The binder covered a broad, largely acidic surface of a DUF6176 family protein from Streptococcus suis. This surface comprised a helix bearing exposed leucine and tryptophan side chains, the strands beside it, and loops rich in glutamate and aspartate. All structures and outcomes described here were computed, and none was measured in an assay.

The target sequence was: MKLNVELSRFRVKEGKTVQVDEWMAFLNEHMEDTLLTLEGEKMYVETIFREVLDGREYLYWYSIQAEGGNEVEDSESYIDKKHLEYWEECIDPSYGMVDLEPQVIMIPKPIYETMEELDRQYDETFKK

The starting design, a 64-residue minibinder of three helices, was: ESSSDFFARFLERLLEEVRELRRNGGDSEDVRRLRDYARFFVRRFRRRFRRRIEEFLFELLFEE

Modelled complex:
């Protein structure tokens, strides 16, 4: 199994703090449906972090995702739509994004073995 | 509007921002940041909107 561990930084548009609050509340309130969007992608962990640094607001996307996974032609998930609507409203594209390079990845053996078992079960369920 | 149609329009707006930045003489770092931002969506959403991502990849490559 090959895991991709990523951390990406984005800047929030000036004046959009309330809308980010709504966005995070939406994802938390719809967690079961949100988690369903991750299953087929082999996205084992996705966490969104938020900070204010030097008067500017940032969001960070942290993820642990296995290679492979099922690919959907055209998602009809309302979660995907709302997520992208909030993204467009809240995130400043002129900032771009910053990929932070992982230096050390620490996953205890029992946890890593659980991910390997899911990876095999997922491949058996959707592909052979 | 479907999720897929919204995503396609989102990508089209992003691509137009890249084109406008190039036309207005934006520096190479600003163009690179916006292209890297666009490539994140390819990386993050390729398993949710495969068709739209494939269309977008061809368009993004022609913006060099």
């Amino acid at each position: 199994m090959k895991l991709n561990v990523e951390l990406s930084r984005f800047r929030v548009k000036e004046g959009k703090t309330v809308q980010v609050d709504e966005w995070m509340a939406f994802l938390n309130e719809h967690m079961e449906d949100t988690l369903l969007t991750l299953e087929g992608e082999k996205m084992y962990v996705e966490t969104i972090f938020r900070e204010v640094l030097d008067g500017r607001e940032y969001l960070y996307w942290y993820s642990i995702q296995a290679e492979g996974g099922n690919e959907v032609e055209d998602s009809e998930s309302y979660i995907d739509k709302k997520h992208l609507e909030y993204w467009e409203e809240c995130i400043d594209p002129s900032y771009g994004m910053v990929d932070l390079e992982p230096q050390v990845i620490m996953i205890p053996k029992p946890i890593y073995e659980t991910m390997e078992e899911l990876d095999r079960q997922y491949d058996e369920t959707f592909k052979k | 509007e479907s999720s897929s149609d919204f995503f396609a329009r989102f990508l089209e707006r992003l691509l137009e921002e890249v084109r406008e930045l190039r036309r207005n003489g934006g520096d190479s770092e600003d163009v690179r940041r916006l292209r890297d931002y666009a490539r994140f969506f390819v990386r993050r959403f390729r398993r949710r909107f495969r068709r739209r991502i494939e269309e977008f990849l061809f368009e993004l490559l022609f913006e060099e």

Each trial introduced mutations into the parent sequence, meaning the best binder found up to that point, and was compared with it.

In trial 1, Glu1Trp, Phe41Leu and Arg43Tyr together were predicted to disfavor complex formation. At the binder's N-terminus, Trp1 lost the backbone hydrogen bond to target Lys81, while in the second helix Leu41 still rested on target Trp87. Arg43 had formed salt bridges with target Glu6 and Asp99, but the neutral tyrosine found no stable partner. Lost charge pairing may have contributed, although no mutation was isolated.

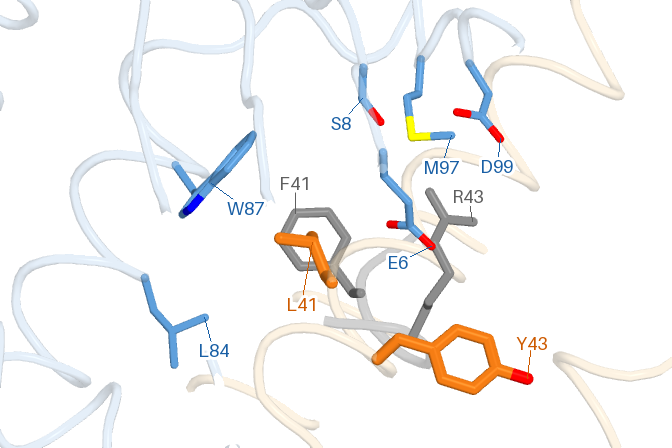
Arg43Tyr and Phe41Leu near target Glu6, Trp87 and Asp99, with old side chains in gray, new ones in orange and target residues in blue. In every panel, a dashed line is a polar contact in that particular model; the discussion ignores those that don't recur across predictions.

For trial 2, combining Arg43Ala, Arg48Lys and Arg52Met, the predicted verdict was greatly reduced binding. The binder could not be placed reliably, so its new contacts were unknown. Alanine could not supply the charge of Arg43, and lysine may have been a poor substitute for Arg48, which had bonded to target Ser75 and Asp80. Arg52 had only grazed target Asp74.

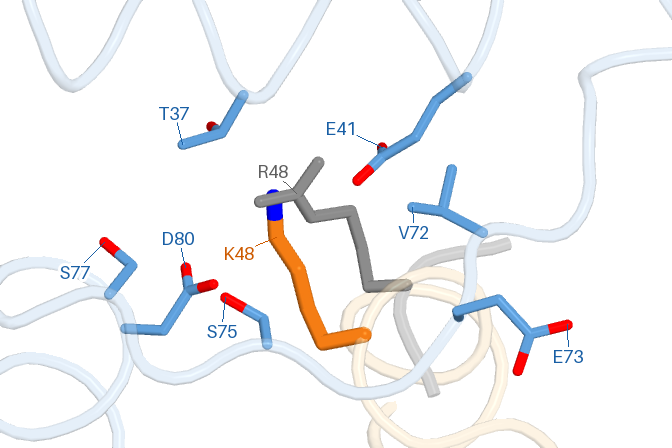
Arg48Lys near target Thr37, Glu41, Ser75 and Asp80.

Trial 3, Arg13Tyr alone, was expected to bind far worse than the parent sequence. Arg13, in the first helix, had formed a salt bridge with target Glu88, and the variant gave no dependable model of the complex. A positive charge therefore appeared important opposite this glutamate.

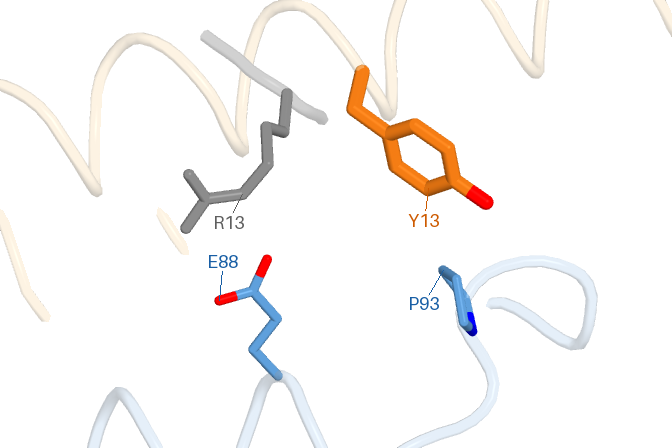
Arg13Tyr near target Glu88 and Pro93.

In trial 4, Phe7Tyr, Arg33Ser and Arg50Asn were computed to disfavor the complex strongly. No reliable arrangement emerged. The mutations added a hydroxyl where Phe7 had met target Leu84, shortened the side chain lying on target Tyr95, and removed the charge paired with target Glu71 and Glu73. Any of these could have been responsible.

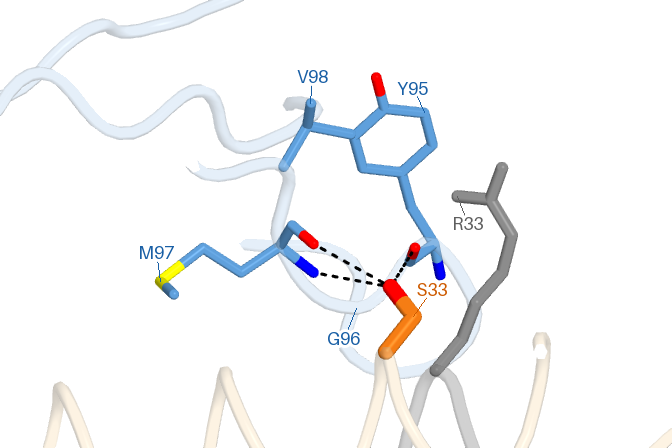
Arg33Ser near target Tyr95, Gly96 and Met97.

The modelled verdict on trial 5, Arg43His, was sharply reduced binding. The binder's placement again became uncertain. Histidine is shorter than arginine and mostly neutral, so it probably could not pair with target Glu6 and Asp99. This isolated mutation supported a need for positive charge, consistent with the earlier tyrosine and alanine variants.

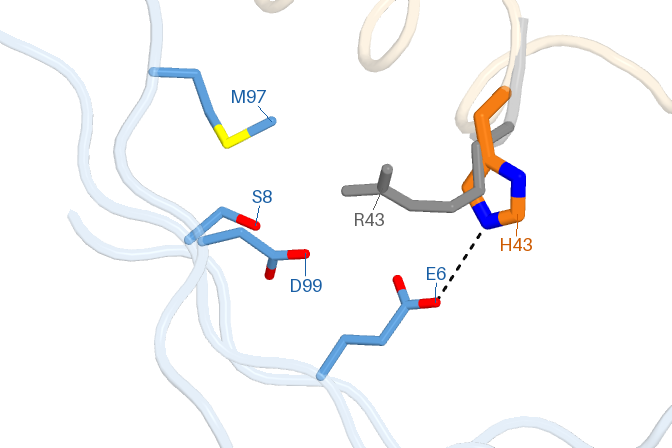
Arg43His near target Glu6 and Asp99.

Trial 6, Phe10Tyr, was predicted to bind better, and became the parent sequence. Both rings lay against target Glu88, and the added hydroxyl made no evident hydrogen bond. Nearby, binder Phe6 gained contact with that glutamate and binder Arg9 formed a salt bridge to it, while binder Ser4 lost its hydrogen bond to target Asp74. The benefit may have come indirectly, from a resettling of the first helix.

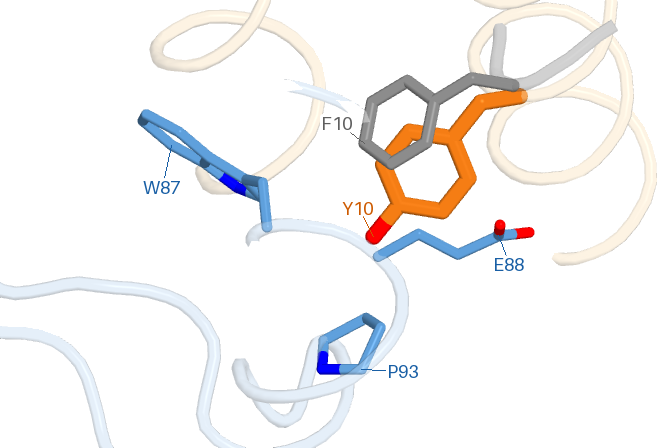
Phe10Tyr near target Trp87, Glu88 and Pro93.

In trial 7, Ser2Thr, Phe41Thr and Arg44Tyr seemed, by computation, to disfavor association strongly. Position 2 remained peripheral. Phe41 had covered target Leu84 and Trp87, whereas the small, polar threonine scarcely reached Trp87. Tyr44 hydrogen-bonded to target Glu46, Trp61 and His83 but gave up the arginine's salt bridges to Glu41 and Glu46. The new bonds apparently did not offset the lost packing and charge.

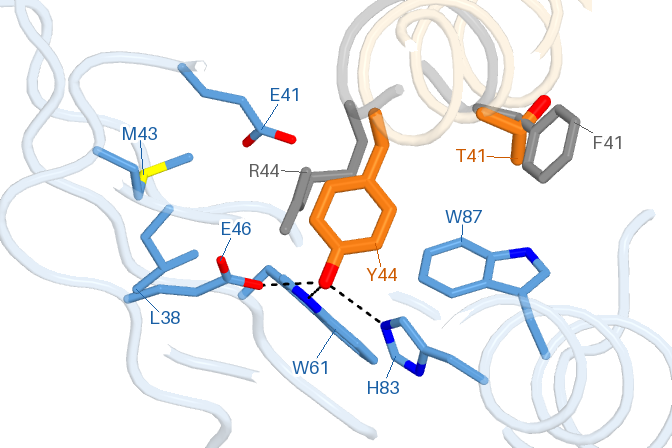
Arg44Tyr and Phe41Thr near target Glu41, Glu46, Trp61, His83 and Trp87.

For Phe49His, in trial 8, the prediction was much weaker binding. Phe49, in the loop after the second helix, had nestled against target Ser75, Asp80 and Leu84. Histidine exchanged this packing for a hydrogen bond to Asp80, suggesting that the site preferred a nonpolar ring despite the neighboring acid.

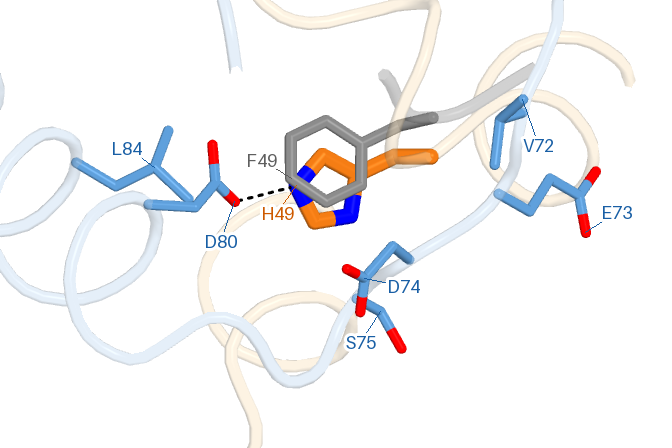
Phe49His near target Ser75, Asp80 and Leu84.

Trial 9, with Phe40Trp, Phe41Thr and Arg44Tyr, was modelled to bind far worse. Trp40 kept the phenylalanine's contacts, reached target Trp61 and hydrogen-bonded to target Ser8. Thr41 and Tyr44 behaved much as in trial 7. That shared pair was the likelier cause, and the effect of tryptophan itself remained unresolved.

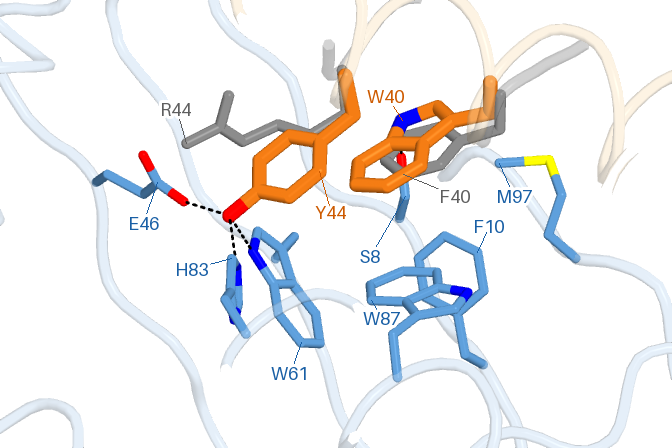
Phe40Trp and Arg44Tyr near target Ser8, Glu46, Trp61 and Trp87.

In trial 10, Arg9His, Phe41Ile and Arg52Asn were predicted to hinder complex formation severely. His9 lost the salt bridge to target Glu88, and Ile41 retained target Trp87 but not Leu84, suggesting that hydrophobicity alone might not replace the ring's reach. Asn52 lost only glancing contacts. The individual costs could not be separated.

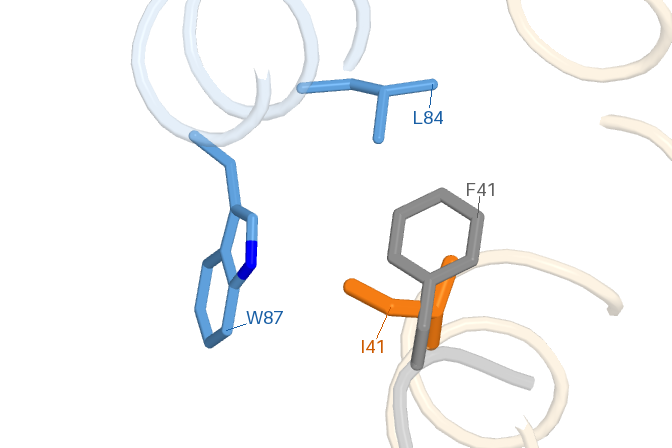
Phe41Ile near target Leu84 and Trp87.

The computed verdict on trial 11, comprising the reversion Tyr10Phe with Phe41Tyr and Arg50Glu, was greatly reduced binding. The binder shifted on the target, and its Phe10 no longer held target Glu88. Tyr41 preserved the packing on target Leu84 and Trp87 and added a hydrogen bond to Glu88. Glu50 lost the arginine's hold on target Glu71 and Glu73, plausibly through repulsion, though the other mutations may have shared the cost.

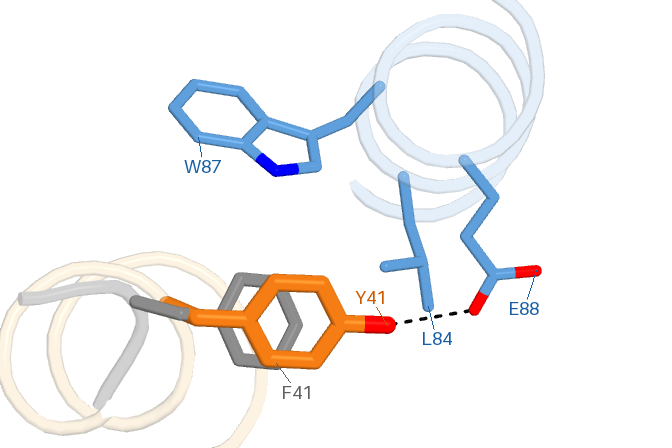
Phe41Tyr near target Leu84, Trp87 and Glu88.

Trial 12, Leu34Thr, was expected to bind worse than the parent sequence. Leu34, in the second helix, had rested on target Pro93. The shorter threonine only brushed that loop, and binder Leu14 also lost the proline, implying that a small hydrophobic cluster had loosened.

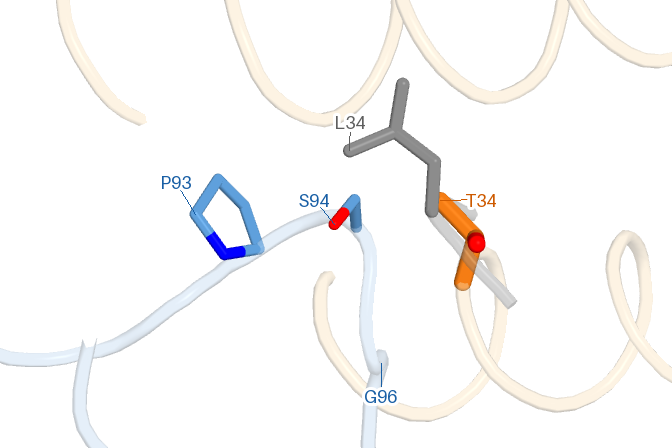
Leu34Thr near target Pro93, Ser94 and Gly96.

In trial 13, Tyr37Glu was computed to disfavor the complex heavily. Tyr37 had fitted among target Phe10, Ile91, Pro93 and Gly96 while hydrogen-bonding to Trp87. With glutamate, no trustworthy model formed, probably because a charged side chain suited this nonpolar pocket poorly and could not fill it.

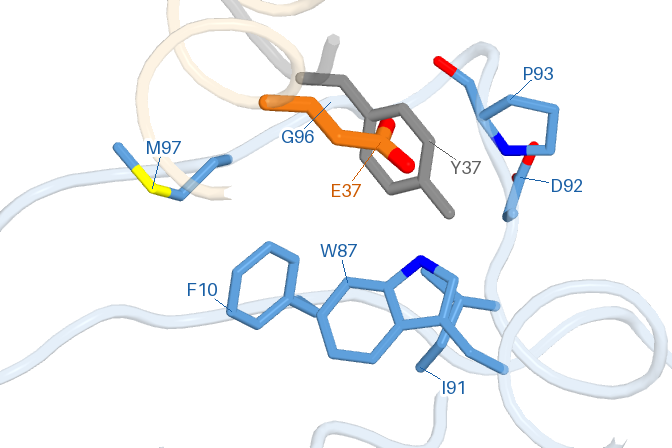
Tyr37Glu near target Phe10, Trp87, Ile91 and Pro93.

For trial 14, combining Arg33Val, Tyr37Thr and Arg51His, the predicted verdict was far weaker binding. The complex was again ill-defined. Loss of the Tyr37 ring was a plausible cause, as in trial 13, but the arginine that had lain on target Tyr95 and the one paired with target Asp74 were replaced too.

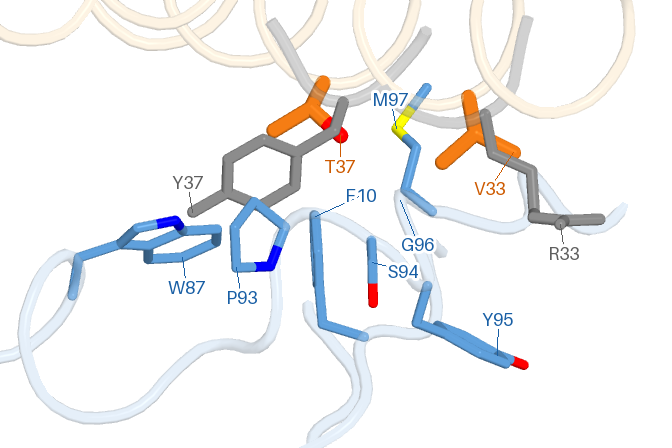
Tyr37Thr and Arg33Val near target Phe10, Trp87, Pro93 and Tyr95.

Trial 15, with Arg33Lys, Phe40Arg and Arg47Leu, was predicted to bind better, and all three mutations entered the parent sequence. Lys33 maintained the contact with target Tyr95. Arg40 lost target Trp87 but still lay along Phe10 and Met97, adding a hydrogen bond to Ser8 and a salt bridge to Asp99. Leu47 gave up the arginine's hydrogen bonds to the target backbone and rested on target Glu41 and Gly69, while binder Arg48 gained a salt bridge to Glu41. Better charge pairing may explain the gain, but no single mutation could be credited.

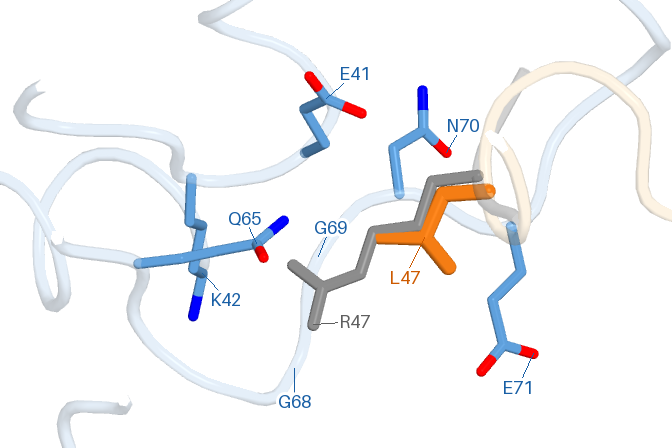
Arg47Leu near target Glu41, Gln65, Gly69 and Glu71.

In trial 16, Ser2Thr seemed to leave predicted complex formation essentially unaffected, and was not retained. Serine had grazed target Lys81, whereas threonine leaned on target Glu76, an exchange that apparently mattered little at the edge of the interface.

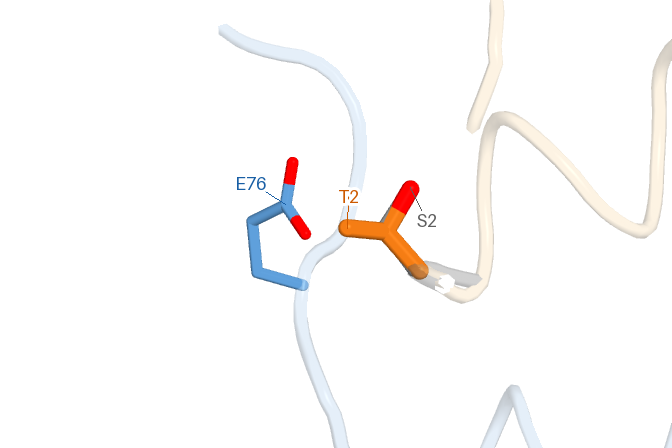
Ser2Thr near target Glu76.

The best design overall was that of trial 15, carrying Phe10Tyr, Arg33Lys, Phe40Arg and Arg47Leu. It was predicted to bind far better than the starting design, with a confidently modelled interface.

Its sequence was: ESSSDFFARYLERLLEEVRELRRNGGDSEDVRKLRDYARRFVRRFRLRFRRRIEEFLFELLFEE

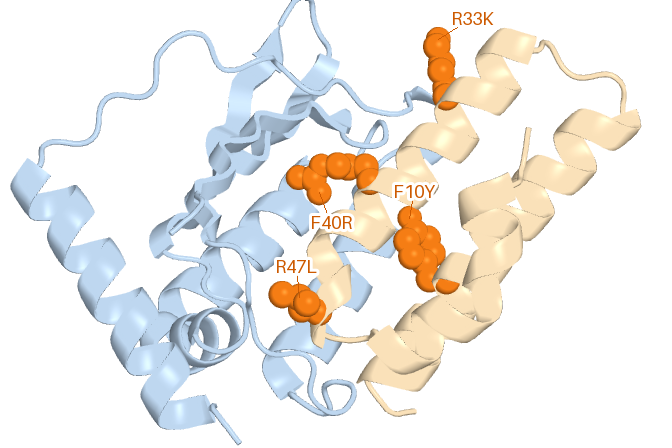
The final complex, with the target in pale blue, the binder in pale orange and side chains differing from the start as orange spheres.

Taken together, the predictions favored a binder with nonpolar packing bordered by positive charges. Single mutations supported Tyr37 in the pocket by target Trp87, Phe49 against target Leu84, Leu34 on target Pro93, and Tyr10 beside target Glu88. They also supported Arg13 opposite target Glu88 and Arg43 opposite target Glu6 and Asp99. Evidence for keeping Phe41, Arg44, Arg48 and Arg50, and for adopting Lys33, Arg40 and Leu47, came only from combined mutations. The changes to avoid were neutralizing the arginines paired with target acids, shrinking the nonpolar anchors, and trading packing or salt bridges for new hydrogen bonds.